Mutations in a nanobody designed against an Acholeplasmataceae transcriptional repressor

The starting design was a 118-residue nanobody (VHH), modelled with all three CDR loops against a transcriptional repressor from Acholeplasmataceae, or possibly one domain of it.

Target: MRMTKNRKIVLNLLKQAKKPLSAEDIANELIKDKIDLSTIYRSLDYFDDNNLLLRFHFNNKSYYILNSSNHHHYFVCTNCLSMHEIECYLKDTLEALKTKNNFTVTNHEINIYGLCDICSNL

Starting nanobody: EVQLVESGGGLVQAGGSLRLSCAASGSNISLNLTRWYRQAPGKQRELVASINVFGTTKYVDSVKGRFTISRDNAENTLYLQMNSLKPEDTAVYYCWDLIGGFGTTEYWGQGTQVTVSS

Computed backbone of the complex, before any changes:
Amino acid sequence: MRMTKNRKIVLNLLKQAKKPLSAEDIANELIKDKIDLSTIYRSLDYFDDNNLLLRFHFNNKSYYILNSSNHHHYFVCTNCLSMHEIECYLKDTLEALKTKNNFTVTNHEINIYGLCDICSNL
Amino acid sequence: EVQLVESGGGLVQAGGSLRLSCAASGSNISLNLTRWYRQAPGKQRELVASINVFGTTKYVDSVKGRFTISRDNAENTLYLQMNSLKPEDTAVYYCWDLIGGFGTTEYWGQGTQVTVSS
């Protein structure tokens, strides 16, 4: 995996943040490094192609966080961006895709969006 | 290490105004859910105002139209502008920051006293 100077800077930001960030959030944090938005998108695409990221989409924005746990099923709070692992109830469906349809599943994700307990209690 | 430091409290007459500040370090509050809480003597701590990761604000009914929560990203500071103050607003006011991500971590300031005299 090739790491350019700009890729290292973006990756280090994602490591330090430990929370989902939009590309605009990343650009704002890296103003002093003079890394433009197009370079940030190319870096995120590179990390996503190498399976380093979780990606969430809501409110017409994408949010990115490093995938440190290899889990792919989350409840995501749209008020505070907290992430909560959820159980996968798709095991039978995934097996049927293999046995009945002769499909090969290479990946799956479940992201459920809503309000967590802290944000549900006004 | 995250630290939240409130300031701007004091004694003010009813109908007056105060602006509370919460200076943050170790956390970028523009990316977080942040809130002001207050606690009057002998009462439970209550939510006053919140601003979420998108900048959407919410207020408890008793302060709507009088209080405004805001933040300054350059100074990493959360504000509460309090206008038309009433004696029932007398409390210790606390800044609160919630860092989301994998799980959550909440941080509290030490509080600043607001006293509204009639």

Numbering is sequential along each chain, rather than by an antibody scheme. All structures and outcomes were computed, and none came from an assay.

In CDR1, Asn28 hydrogen-bonded to target Glu29, Leu31 and Asn32 engaged target Lys19, and Leu33 rested on target Cys80. CDR2 reached target Asn79 to Leu81 and a patch around target Phe58. CDR3 paired its backbone with target Leu81 and Met83 and covered target Tyr74 and Ile118. Each mutant was made from, and compared with, the best design so far, termed the baseline.

(1) With p.Leu33Glu/p.Phe54Trp, the binder's predicted hold on the target loosened greatly. Leu33 had lain against target Cys80, and Phe54 against target Phe58, Asn59 and Tyr63. The mutant could not be placed reliably. A charge at a nonpolar contact or an oversized ring could have been responsible, and the baseline was retained.

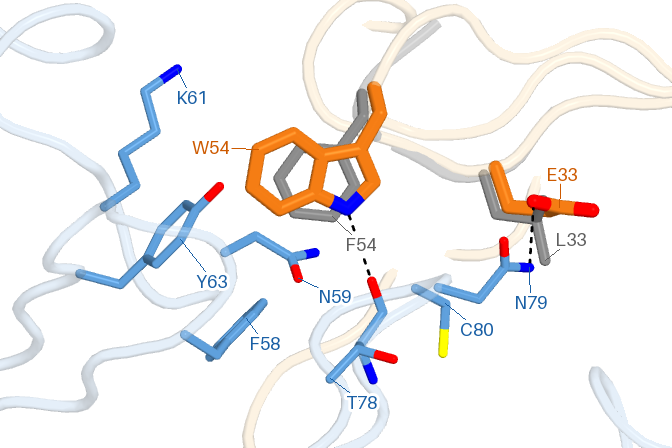
p.Leu33Glu/p.Phe54Trp near target Phe58, Asn59, Tyr63 and Cys80, with old side chains gray, new ones orange and target residues blue. Throughout, dashed lines are the polar contacts of just the one model drawn; some don't hold up in repeat predictions, and the text doesn't count them.

(2) For p.Phe54Gln, predicted affinity went up. Where the CDR2 phenylalanine had only packed, glutamine hydrogen-bonded to target Asn59 and Tyr63 while staying against Asn59. Its neighbor Val53 gained packing and a backbone hydrogen bond with target Asn79. An amide apparently suited the polar groups of this patch better than a ring did. This mutant became the baseline.

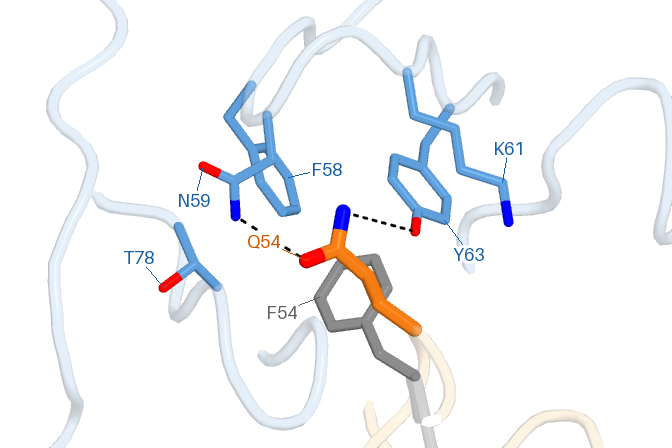
p.Phe54Gln with target Phe58, Asn59 and Tyr63.

(3) Against the baseline, p.Ser50Arg was predicted to make a far poorer binder. Ser50, in CDR2, had no consistent target contact, and the mutant had no dependable pose. Lost serine contacts therefore could not explain the result, although a long, charged side chain may have crowded the interface. Ser50 was kept.

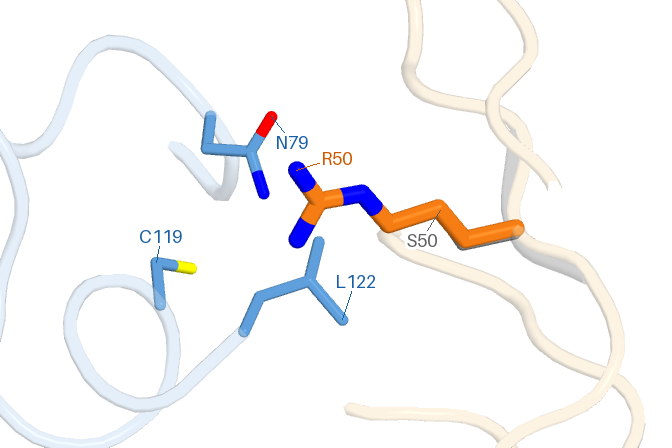
p.Ser50Arg, overlaid on the earlier design's pose, with target Asn79, Cys119 and Leu122.

(4) The p.Phe102Leu/p.Gly103Asn mutant was predicted to gain affinity. In CDR3, Phe102 had touched target Ile65, Tyr74 and Met83, and leucine kept the latter two. Position 103 made no steady contact in either the baseline or the mutant. A smaller hydrophobic residue may have fitted this surface more comfortably, but the contacts did not account for the gain or assign it to either mutation. Both were carried forward.

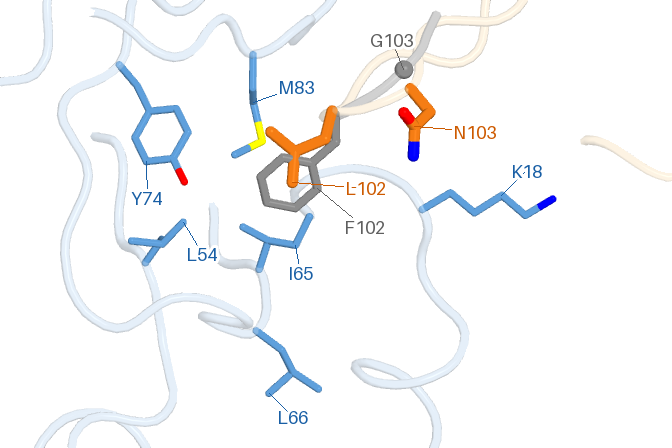
p.Phe102Leu/p.Gly103Asn with target Ile65, Tyr74 and Met83.

(5) When p.Thr104Val was examined, predicted binding was essentially unaffected. Both residues packed against target Ser82, although Leu98, also in CDR3, lost its contact with target Ile118. Valine has threonine's branched shape with a methyl in place of the hydroxyl, suggesting that the hydroxyl contributed little. The baseline was retained.

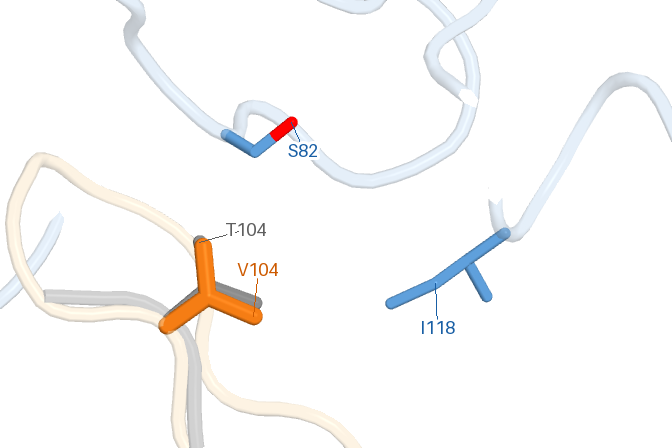
p.Thr104Val with target Ser82 and Ile118.

(6) With p.Gly100Tyr/p.Leu102Tyr, the modelled grip on the target slackened sharply. Gly100 had only grazed the target, whereas Tyr100 packed on target Cys80 and Leu81. Tyr102 kept the leucine's contacts, reached target Ile65 and hydrogen-bonded to the backbone of target Leu66. However, binder Gly101 lost its backbone hydrogen bond to target Leu81. The added bulk may have disturbed the pairing of CDR3 with the target strand. Neither mutation was kept.

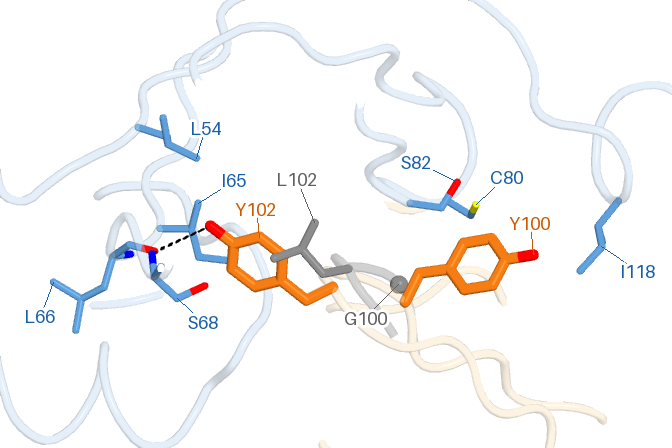
p.Gly100Tyr/p.Leu102Tyr with target Ile65, Leu66 and Cys80.

(7) For p.Leu31Ile/p.Thr104Pro, computed affinity rose. Like leucine, Ile31 in CDR1 made a backbone hydrogen bond to target Lys19 and packed on target Asp25. Pro104 took over the threonine's contact with target Ser82. The unchanged contacts offered no explanation, though a branched isoleucine or a proline ring could have steadied its loop. The pair entered the baseline with their contributions unresolved.

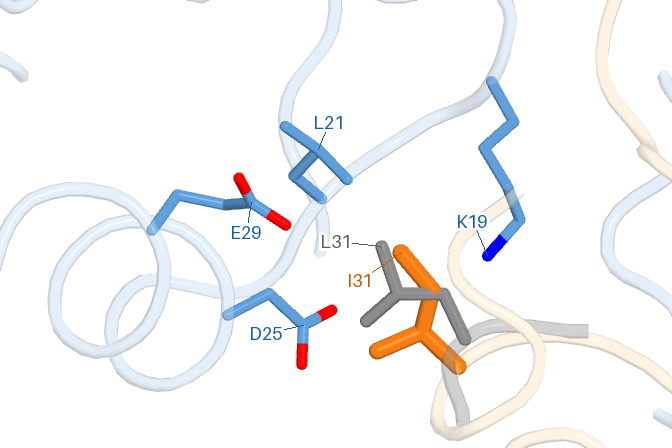
p.Leu31Ile with target Lys19, Leu21, Asp25 and Glu29.

(8) Relative to the baseline, p.Gly100Met/p.Gly101Glu was predicted to leave a much weaker binder. Gly100 had sat lightly against target Lys18, Lys19 and Cys80 to Ser82, while Gly101 formed backbone hydrogen bonds with target Leu81 and Met83. No reliable pose emerged for the mutant. Glycine permits close approach and unusual backbone angles, which either replacement may have prevented. Both glycines were retained.

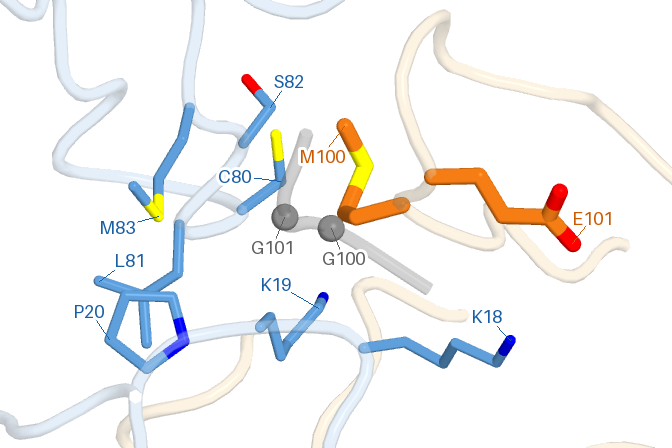
p.Gly100Met/p.Gly101Glu with target Lys19, Cys80, Leu81 and Met83.

(9) The p.Ile29Leu/p.Leu98Phe mutant was expected to keep roughly the baseline's affinity. Position 29, in CDR1, had no persistent target contact with either residue. Phe98 covered target Cys80 and Ile118, as leucine had. This nonpolar site seemed to accept a ring without evident benefit, and the baseline was unchanged.

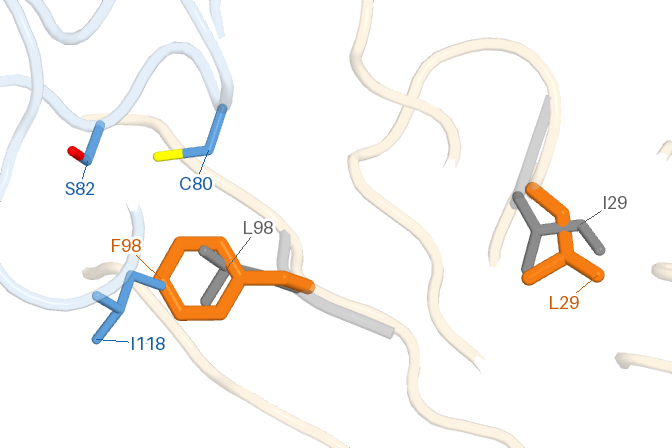
p.Ile29Leu/p.Leu98Phe with target Cys80, Ser82 and Ile118.

(10) When p.Asn28Lys/p.Asn52Gln was examined, predicted binding was greatly diminished. In this baseline, Asn28 only brushed target Glu29, but Asn52 in CDR2 both packed on and hydrogen-bonded to target Asn79. The mutant's placement was uncertain. Glutamine's extra methylene may have put the amide out of register, although an effect of the lysine could not be excluded. Neither mutation was adopted.

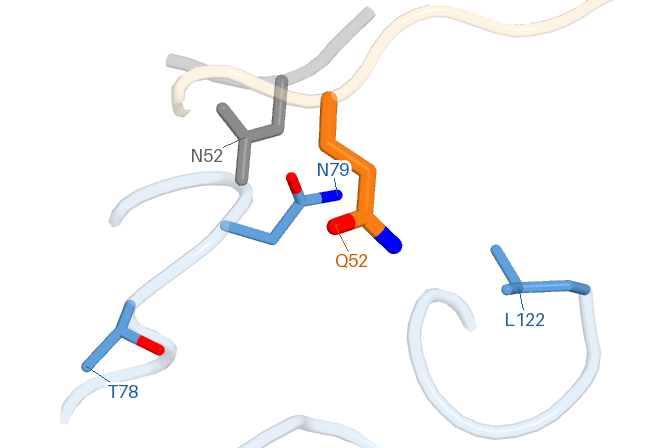
p.Asn52Gln with target Thr78, Asn79 and Leu122.

(11) With p.Asn52Trp, the binder's predicted hold weakened markedly. Tryptophan still lay against target Asn79 but did not reproduce the hydrogen bond. Together with the preceding mutant, this suggested that the site needed a short, precisely placed polar group, for which a larger surface was no substitute. Asn52 was kept.

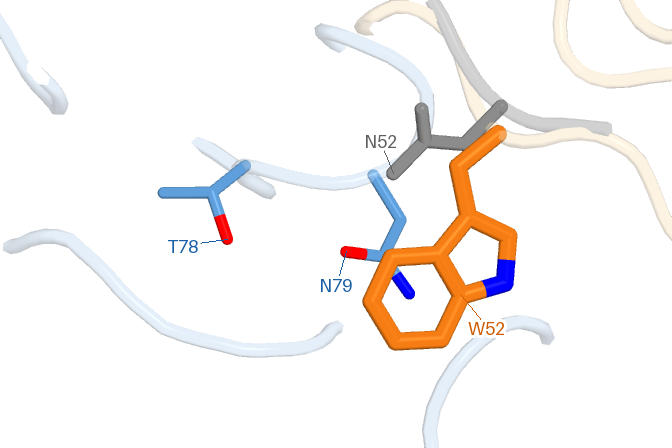
p.Asn52Trp with target Thr78 and Asn79.

(12) For p.Leu33Met, predicted affinity fell steeply. Methionine kept the contact with target Cys80 and added one with target Asn79, while binder Asn32 gained a hydrogen bond to target Lys19. However, binder Ile31 no longer packed on target Asp25, nor binder Val53 on Cys80. The longer, unbranched chain may have unsettled its neighbors, consistent with a preference for leucine over both methionine and the earlier glutamate. Leu33 was retained.

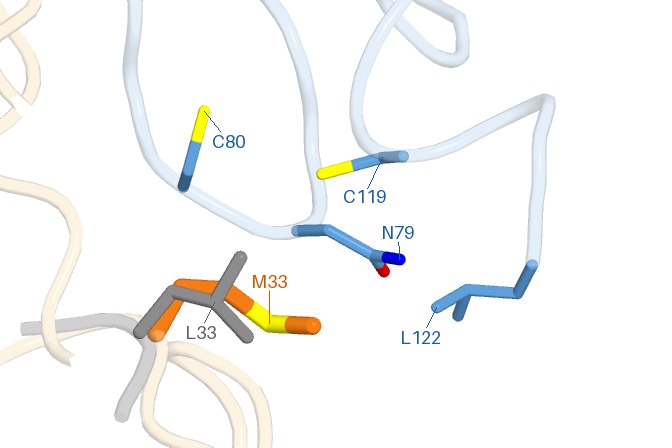
p.Leu33Met with target Asn79, Cys80, Cys119 and Leu122.

(13) Against the baseline, p.Gly100Phe was predicted to give a far poorer binder. The glycine's glancing contacts around target Lys19 and Cys80 to Ser82 gave way to a complex that could not be modelled with confidence. Bulk at position 100 was thus harmful by itself, probably for lack of room or loss of glycine's flexibility. It may also have contributed in mutants 6 and 8. Gly100 was kept.

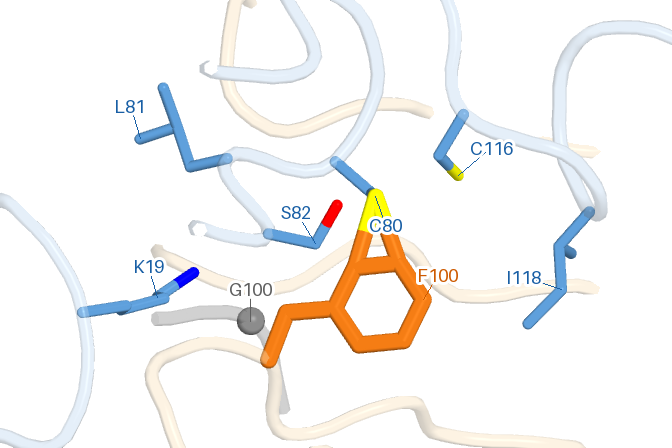
p.Gly100Phe with target Lys19, Cys80, Leu81 and Ser82.

(14) The p.Ile99Trp mutant was predicted to stay near the baseline's affinity. Ile99, in CDR3, had skimmed target Lys18 and Lys19. Tryptophan packed on target Ala17 and Lys19 and hydrogen-bonded to the Ala17 backbone. There was evidently space here, but the new contacts, perhaps too peripheral, brought no clear advantage. The mutation was not carried forward.

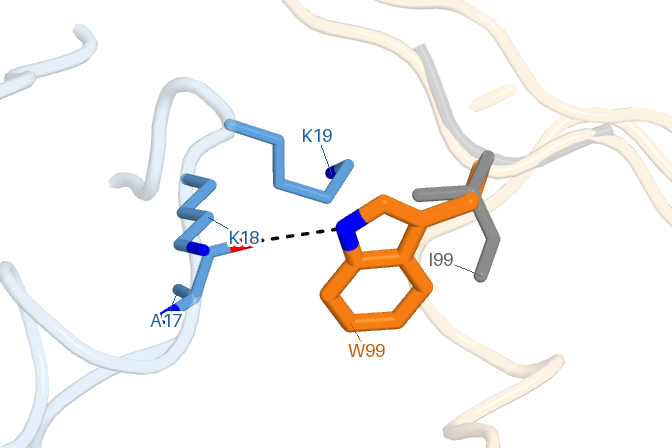
p.Ile99Trp with target Ala17, Lys18 and Lys19.

(15) When p.Val53Ser/p.Pro104Lys was examined, computed binding was severely reduced. Val53 had covered target Asn79, Cys80 and Leu81 and made a backbone hydrogen bond with Asn79, whereas serine merely grazed target Lys19 and Leu81. Lys104 left target Ser82 to pack on Ile118 and form a salt bridge with Asp117. The pose shifted, giving CDR1 new contacts with target Ala17, Lys19 and Glu29, but separating binder Ile31 from target Asp25 and binder Gln54 from target Phe58 and Asn59. Either the lost hydrophobic support or the new charge pair could have moved the binder. The baseline was retained.

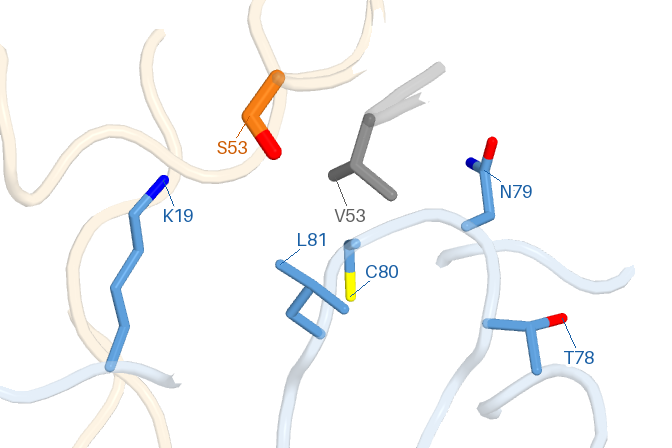
p.Val53Ser with target Lys19, Asn79, Cys80 and Leu81.

(16) With p.Ile99Gly/p.Gly100Arg, the predicted hold on the target loosened. Both original residues had touched the target only lightly, and Gly99 just brushed target Cys80. Arg100 packed on target Lys19, Pro20 and Leu81, hydrogen-bonded to the Pro20 backbone and formed a salt bridge with target Asp25. Meanwhile, binder Ile31 lost its backbone bond to Lys19, and binder Leu102 its contact with target Tyr74. As with other replacements of Gly100, the side chain may have disrupted the existing fit, though position 99 could also have contributed. Neither mutation was kept.

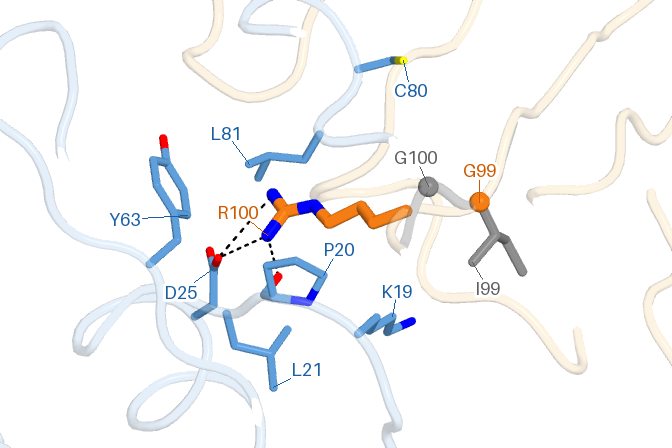
p.Ile99Gly/p.Gly100Arg with target Lys19, Pro20, Asp25 and Leu81.

The best design overall was mutant 7, which carried p.Leu31Ile/p.Phe54Gln/p.Phe102Leu/p.Gly103Asn/p.Thr104Pro. Its interface was modelled with confidence, and it was predicted to bind far better than the starting design.

Final nanobody: EVQLVESGGGLVQAGGSLRLSCAASGSNISINLTRWYRQAPGKQRELVASINVQGTTKYVDSVKGRFTISRDNAENTLYLQMNSLKPEDTAVYYCWDLIGGLNPTEYWGQGTQVTVSS

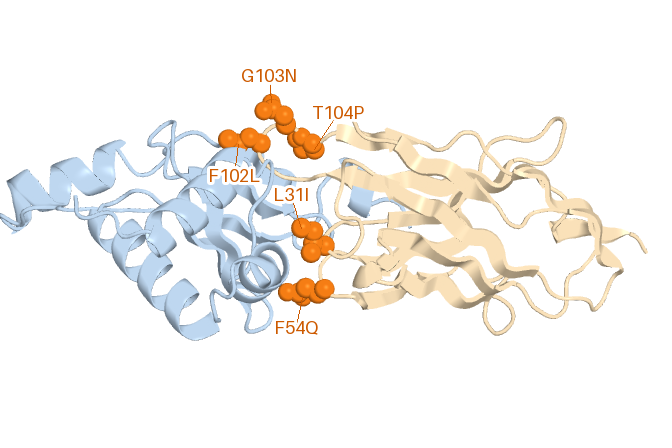
The final complex, with the target pale blue, the binder pale orange and side chains that differ from the start shown as orange spheres.

The predictions favored a close fit around target Asn79 to Met83. On the binder, this meant a short amide at position 52 for Asn79, compact hydrophobic residues at 33 and 53 over Cys80, and glycines at 100 and 101, the latter pairing its backbone with Leu81 and Met83. Glutamine at binder position 54, bonding to target Asn59 and Tyr63, was the only improvement traced to a single mutation. Leu102 on target Tyr74 and Met83, Ile31 on target Lys19 and Asp25, and Pro104 on target Ser82 were each favored as part of a pair. Target Ile118 was held by binder Trp96, a hydrophobic residue at 98 and a hydrogen bond from Arg35 to its backbone.

Binder positions 98 and 99 tolerated aromatic rings without predicted gain. The predictions argued against arginine at 50, longer side chains at 33 and 52, and every replacement tried at 100. New hydrogen bonds and salt bridges did not improve predicted binding in the mutants that also gave up established contacts.